User: The target is a DUF982 domain-containing protein from an unclassified Chelativorans.

Target sequence: MYNPSAKTVLHSVFTGMQIGAWSEPVLIRIGGPGGATDNVDSALEAIQVLVHQWPVHGGALHAEALAICFDVVDGNPDIEAARAAFIAAAEEADILA

Starting minibinder: SEIEELKLKMDEKLRRAWEELVRELERIIERSEDPEEALRELKAAIKMRFRGMREDFRAFRRMLRQNA

Computed backbone of the complex, before any changes:
């Protein structure tokens, strides 16, 4: 039996769950100009970025996006509002690609 | 400042909760021989842990509003 690493399984689970998957990816560049772009395709993936990868100087829109994305993952159907909130947070942090 | 300390404390709590989730997912993967059961257990763990993180974050936001 093949036993993939935890990183591989986490990626597959997050992708397969599609919790809060929104209509179009949001492109971000964590390192700013010159950094690699990343696609964020869902509220679930957005929470990972907001918690684990967010720049130190996050602000009010960061907190709002995190709250809305948590609500979506818990069952709130307003997925596109979460996407819009995530975009606004990324603009505030200057990481929107 | 007190607000900055609260923000740092919440950041650490969320990061720790994330790390605990990762460790739980690793344990499920290691013990499972049935992919379908493993997937169900992984989804349940993620949902439960994220609900806990959401509750912690809501309490944190309430605390910030009271101190503004």
């Amino acid at each position: 039996m093949y036993n993939p690493s935890a990183k591989t399984v986490l990626h597959s689970v997050f992708t397969g769950m599609q919790i809060g998957a929104w209509s179009e990816p949001v492109l971000i560049r964590i390192g700013g100009p010159g950094g690699a772009t990343d696609n964020v395709d869902s509220a679930l993936e957005a929470i990972q970025v907001l918690v684990h990868q967010w720049p130190v100087h996050g602000g009010a829109l960061h907190a709002e996006a995190l709250a809305i994305c948590f609500d979506v993952v818990d069952g709130n159907p307003d997925i596109e509002a979460a996407r819009a909130a995530f975009i606004a947070a990324a603009e505030e942090a200057d990481i929107l690609a | 400042s007190e607000i900055e300390e609260l923000k740092l404390k919440m950041d650490e709590k969320l990061r720790r909760a994330w790390e605990e989730l990762v460790r739980e997912l690793e344990r499920i993967i290691e013990r499972s021989e049935d992919p379908e059961e493993a997937l169900r257990e992984l989804k349940a763990a993620i949902k439960m842990r994220f609900r806990g993180m959401r509750e912690d974050f809501r309490a944190f936001r309430r605390m910030l509003r009271q101190n503004a």

All structures and effects on binding here are computed, not measured.

What happens in the first step, with binder mutations Leu14Trp, Arg15Tyr, Arg54Tyr and Arg61Asn?

Expert: In binder helix 1, Leu14 rests against target Val51, and Arg15 hydrogen-bonds to target His52. In helix 2, Arg54 lies against target Phe70 and forms salt bridges with Asp71 and Asp74, while Arg61 pairs with target Glu64 and touches Ala67. The set is predicted to be strongly deleterious, so the starting design remains the baseline. The variant cannot be placed reliably. Losing charge pairs with the acidic patch is a plausible cause, but no mutation is isolated.

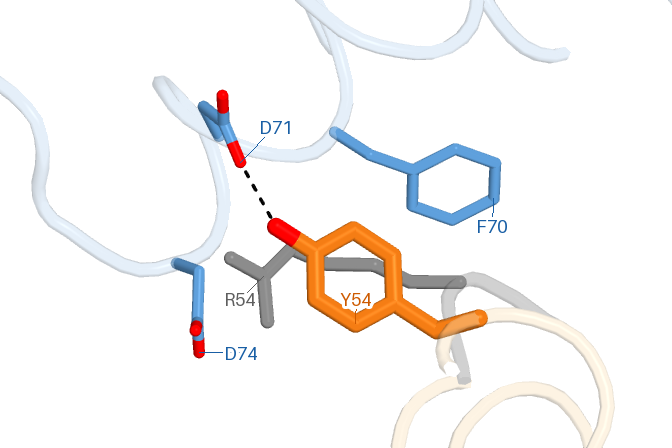
Binder Arg54Tyr beside target Phe70, Asp71 and Asp74, with the old side chain gray, the new one orange and target residues blue. Here and below, any dashes link polar atoms that lie close in one sampled model; only those that persist from model to model count as bonds in the text.

User: What about Met53Leu?

Expert: Met53, in binder helix 2, contacts target Val51 and Phe70. Leucine here is predicted to be deleterious and is not kept. No dependable binding geometry emerges. Both residues are hydrophobic, so methionine's longer, flexible chain may fit where a branched one cannot.

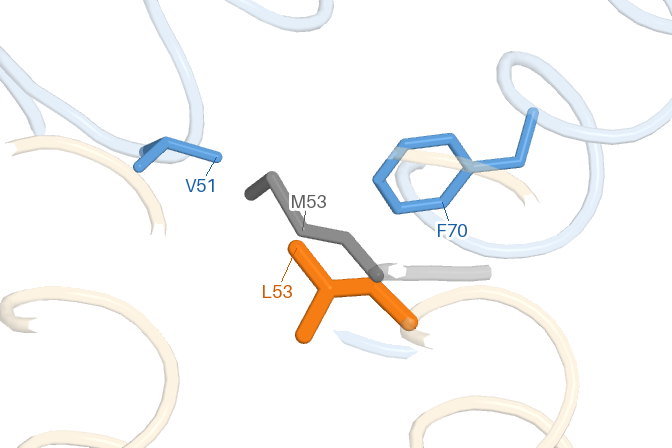
Binder Met53Leu with target Val51 and Phe70.

User: How does Lys7Glu fare?

Expert: Lys7, early in binder helix 1, has no consistent target partner. The charge reversal is predicted to be beneficial and enters the baseline. Glu7 only grazes target Gly58, but binder Asp11 now rests against target His57 and hydrogen-bonds to it. The benefit may therefore be indirect, through how this end of the helix settles beside the target loop.

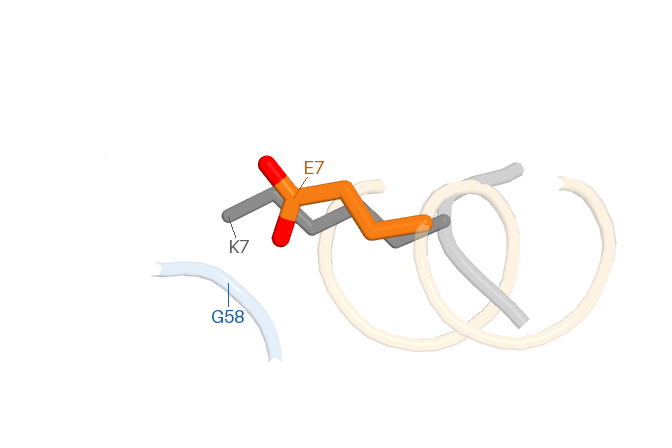
Binder Lys7Glu with target Gly58.

User: And Glu7Ser, Trp18Ala, Ile29Ala and Phe57Tyr together?

Expert: Binder Glu7 brushes target Gly58, and Ile29 meets target Val9. Binder Trp18 spreads across target Leu10, Phe14, Ile47, Gln48, Val51 and His52, while binder Phe57 covers target Ala63, Leu66, Ala67 and Phe70. This step is predicted to be strongly deleterious, and the baseline holds. The modelled complex is too uncertain to read. Removing the broad tryptophan ring is a likely contributor, though the other mutations may share the blame.

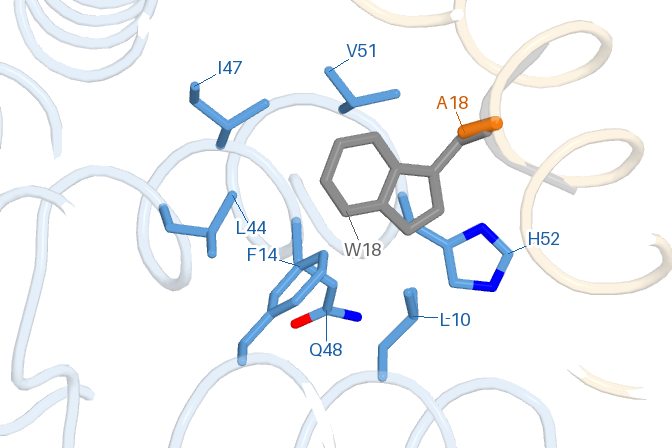
Binder Trp18Ala, overlaid on the earlier design's pose, with target Leu10, Phe14, Leu44, Ile47, Gln48, Val51 and His52.

User: What does Met10Arg do?

Expert: Met10, in binder helix 1, makes no lasting contact with the target. The mutation is predicted to be deleterious, so methionine stays. Arg10 just reaches target Ala63, and the salt bridge between binder Arg61 and target Glu64 disappears. The added positive charge may disturb its surroundings without finding a useful partner.

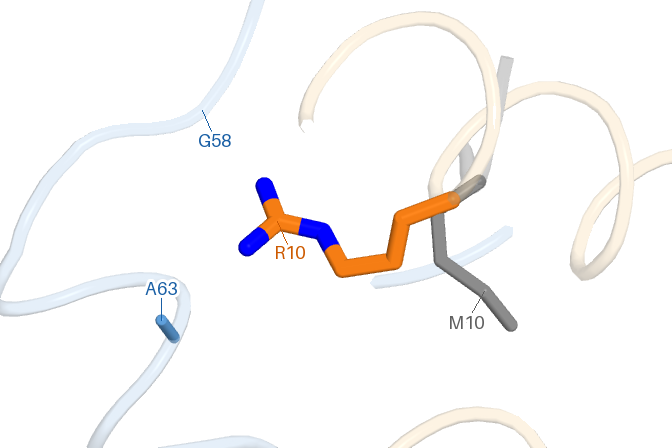
Binder Met10Arg with target Gly58 and Ala63.

User: What comes of Glu7Gln, Leu8Ile, Glu19Lys and Lys43Arg?

Expert: In binder helix 1, Glu7 skims target Gly58, Leu8 leans on target His57, and Glu19 has no regular partner. Lys43, in helix 2, touches target Met17. The combination is predicted to be deleterious and is dropped. Gln7 sits more fully against Gly58, Ile8 retains His57, Lys19 remains unengaged, and Arg43 hardly reaches Met17. Elsewhere, binder Trp18 loses target Leu10 and binder Val22 loses target Ala6. Looser hydrophobic packing could explain the result, but it cannot be traced to one mutation.

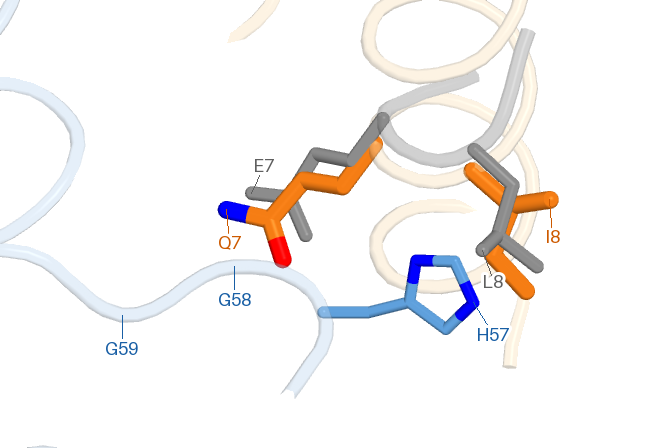
Binder Glu7Gln and Leu8Ile with target His57, Gly58 and Gly59.

User: How about Leu14Ala, Val22Thr, Ile29Met and Leu42Val?

Expert: Binder Leu14 lightly touches target Val51 and Leu66, Val22 sits against target Ala6 and Leu10, Ile29 meets target Val9, and Leu42 grazes target Val13. Together the mutations are predicted to be strongly deleterious, and none carries forward. There is no trustworthy arrangement to inspect. Shortening the leucines and putting a hydroxyl against a nonpolar surface may weaken the interface or the packing between the binder's helices.

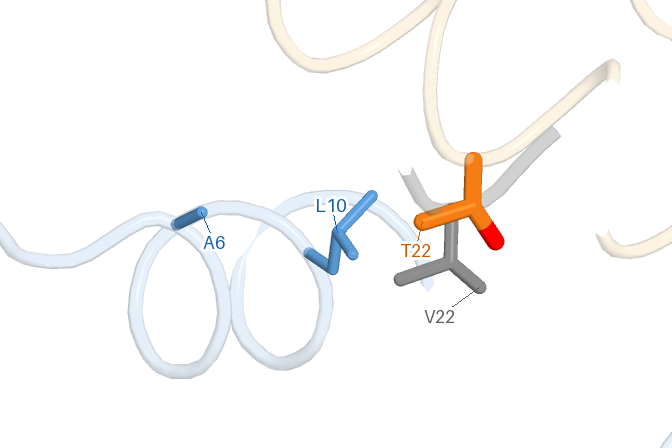
Binder Val22Thr with target Ala6 and Leu10.

User: What is the effect of Leu39His?

Expert: Leu39, in binder helix 2, does not consistently reach the target. Histidine is predicted to be neutral, leaving the baseline as it is. His39 makes glancing contact with target Met17, probably too little to matter.

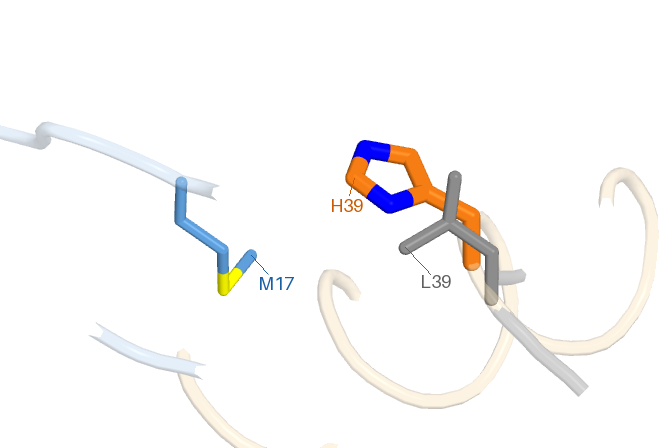
Binder Leu39His with target Met17.

User: And Val22Leu?

Expert: Val22, in binder helix 1, nestles against target Ala6 and Leu10. The larger residue is predicted to be deleterious, so valine remains. Leu22 keeps the Leu10 contact but loses Ala6, which suggests that valine's compact shape suits this stretch of target helix better.

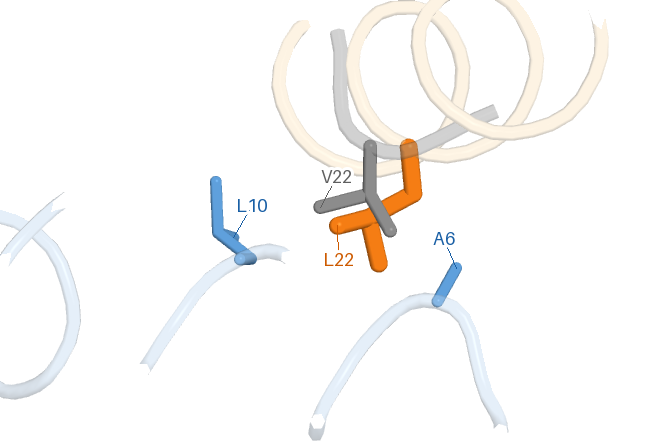
Binder Val22Leu with target Ala6 and Leu10.

User: What happens with Lys13Val?

Expert: Lys13, in binder helix 1, has no stable contact across the interface. This step is predicted to be neutral and is not adopted. The new valine also lacks a target partner, which may be why little changes, even though binder Trp18 loses contact with target Val51.

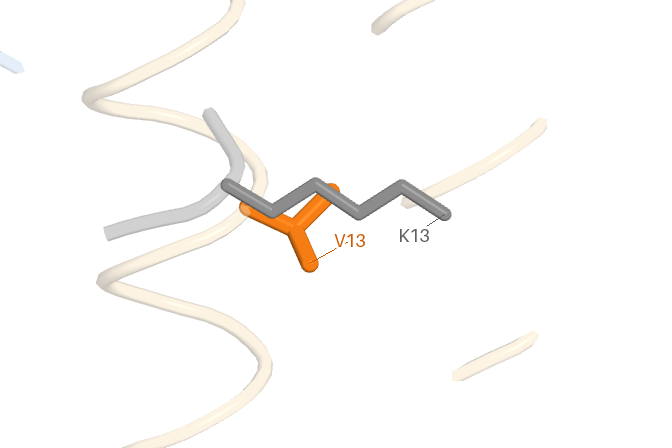
Binder Lys13Val, with no target residue near enough to draw.

User: What about Asp11Ala, Ile29Val, Lys43Glu and Phe57His?

Expert: Binder Asp11 touches and hydrogen-bonds to target His57, Ile29 contacts target Val9, and Lys43 contacts target Met17. Binder Phe57 lies over target Ala63, Leu66, Ala67 and Phe70. The set is predicted to be beneficial, and all four mutations join the baseline.

Ala11 gives up the contact with target His57, while Val29, Glu43 and the binder's own His57 keep their predecessors' partners. Binder Glu7 settles against target Gly58, and binder Val22 loses target Leu10. Histidine preserves a flat ring, and the Asp11 hydrogen bond appears dispensable here, but the contacts neither explain the gain nor single out its source.

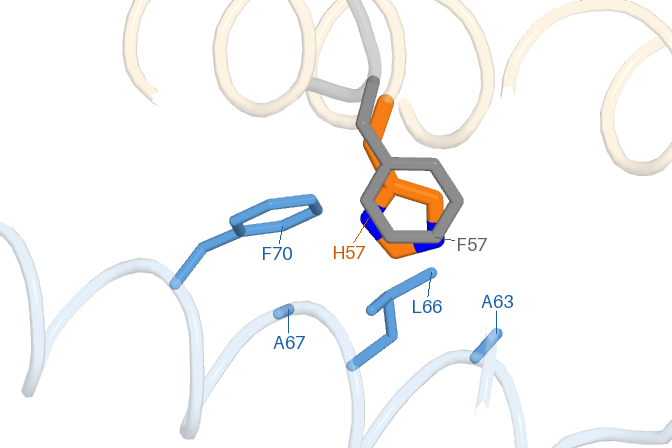
Binder Phe57His with target Ala63, Leu66, Ala67 and Phe70.

User: How do Glu7Thr, Trp18Ser, Val29Leu and Arg54Tyr fare?

Expert: Binder Glu7 rests on target Gly58, Trp18 on target Phe14, Gln48, Val51 and His52, and Val29 on target Val9. Binder Arg54 touches target Phe70 and pairs with Asp71 and Asp74. The result is predicted to be strongly deleterious, so the baseline stands. Where the variant would sit is unclear. Serine cannot replace tryptophan's surface, nor tyrosine arginine's charge, so either loss could matter, though neither is tested alone.

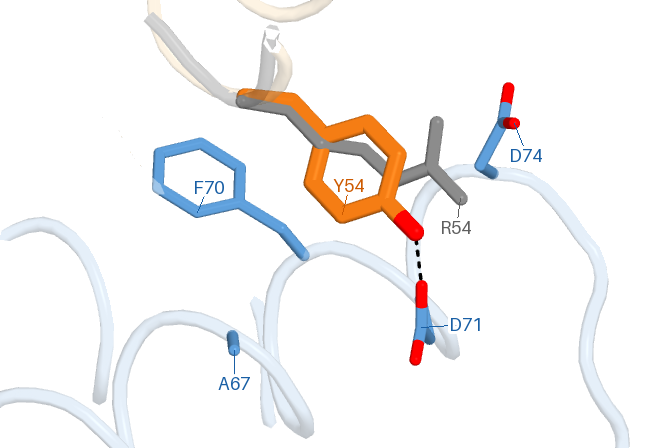
Binder Arg54Tyr with target Ala67, Phe70, Asp71 and Asp74.

User: What does Glu7Lys, restoring the starting residue, do?

Expert: Binder Glu7 lies against Gly58 in the target loop. The reversal is predicted to be neutral, and glutamate stays. Lys7 touches Gly58 and hydrogen-bonds to its backbone, while binder Leu14 loses target Val51, so the changes may cancel. Glutamate's earlier advantage may depend on neighbors such as binder Asp11, which is now alanine.

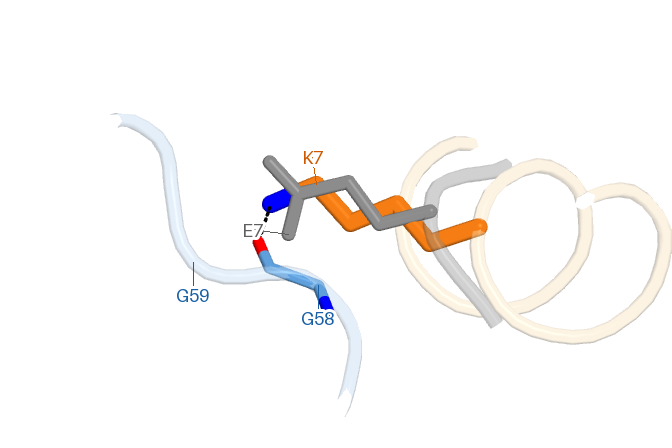
Binder Glu7Lys with target Gly58 and Gly59.

User: And Phe50Leu?

Expert: Phe50, in binder helix 2, contacts target Leu44 and Ile47. Leucine is predicted to be strongly beneficial and becomes part of the baseline. Leu50 meets target Val73 instead, and binder Trp18 gains contact with target Ile47. A smaller hydrophobic side chain may relieve crowding and let the tryptophan seat more fully.

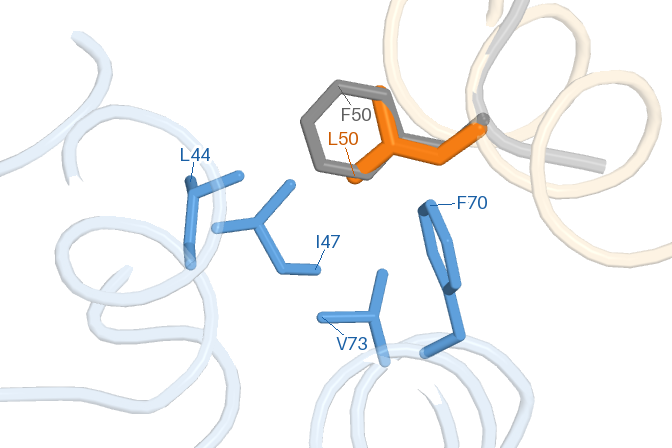
Binder Phe50Leu with target Leu44, Ile47, Phe70 and Val73.

User: How does Met10Arg behave on this baseline?

Expert: Binder Met10 still lacks a regular target partner. Arginine is again predicted to be deleterious and is left out. Arg10 makes no persistent contact, although binder His57 gains a hydrogen bond to the backbone of target Ala63. These contacts do not explain the penalty. The binder's Arg61 salt bridge survives this time, so its loss cannot account for both results.

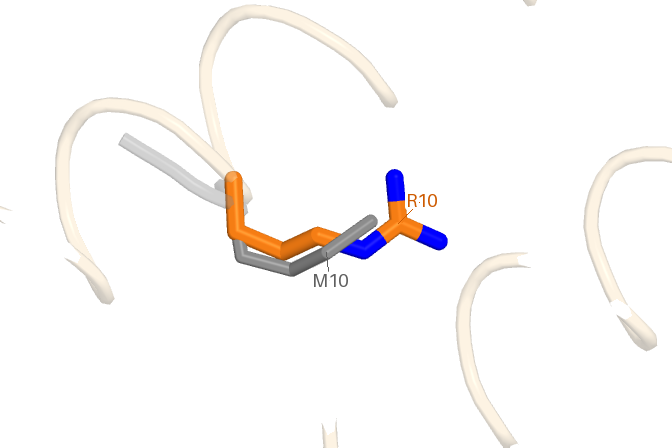
Binder Met10Arg, with no target residue close enough to show.

User: What about Asp34Ser?

Expert: Asp34 sits in the loop between the binder's helices and does not steadily engage the target. The mutation is predicted to be neutral, so aspartate is retained. Ser34 is similarly uninvolved. Binder Arg61 loses its contact with target Ala67, apparently at little cost.

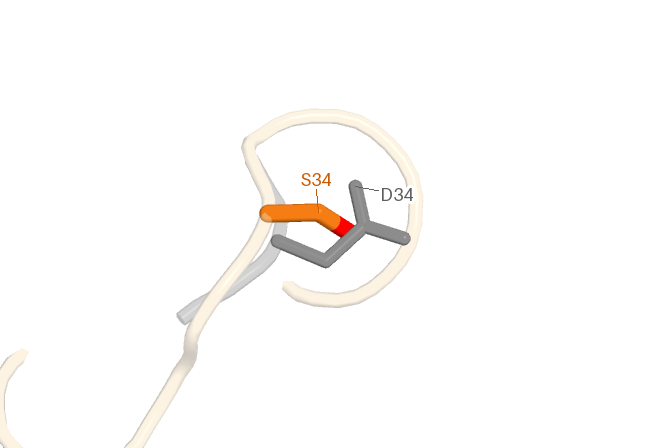
Binder Asp34Ser, with no target residue within drawing range.

User: Which design is best overall?

Expert: It is the baseline carrying Lys7Glu, Asp11Ala, Ile29Val, Lys43Glu, Phe50Leu and Phe57His. Relative to the start, these are together predicted to be strongly beneficial, and the interface is modelled with confidence.

Final sequence: SEIEELELKMAEKLRRAWEELVRELERIVERSEDPEEALRELEAAIKMRLRGMREDHRAFRRMLRQNA

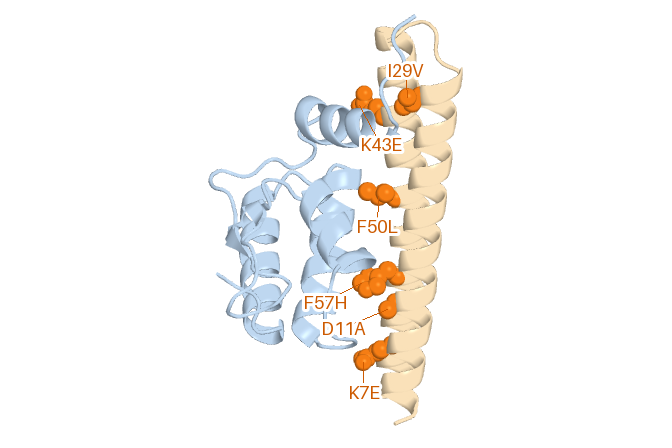
The whole final complex, with the target pale blue, the binder pale orange and side chains that differ from the start as orange spheres.

User: What does this target want from a binder?

Expert: The predictions favor a well-fitted hydrophobic center. Binder Trp18 supplies a broad ring against target Phe14, Ile47, Gln48, Val51 and His52. Single mutations support leucine over phenylalanine at binder position 50, near target Val73; flexible methionine over leucine at 53, against target Val51 and Phe70; and compact valine over leucine at 22, by target Leu10. Binder Leu25, Val29, Leu42 and Ile46 extend the nonpolar surface over target Val9, Leu10, Val13, Phe14 and Met17, while a histidine or phenylalanine ring at binder position 57 covers target Ala63, Leu66, Ala67 and Phe70.

Alongside this, the predictions favor positive charge facing the acidic patch, with binder Arg51 pairing with target Asp74, Arg54 with target Asp71 and Asp74, and Arg61 with target Glu64.

They disfavor arginine at binder position 10. They also argue against shrinking Trp18, replacing Arg54 or Arg61, and trimming several hydrophobic side chains at once, although that evidence comes only from combined mutations.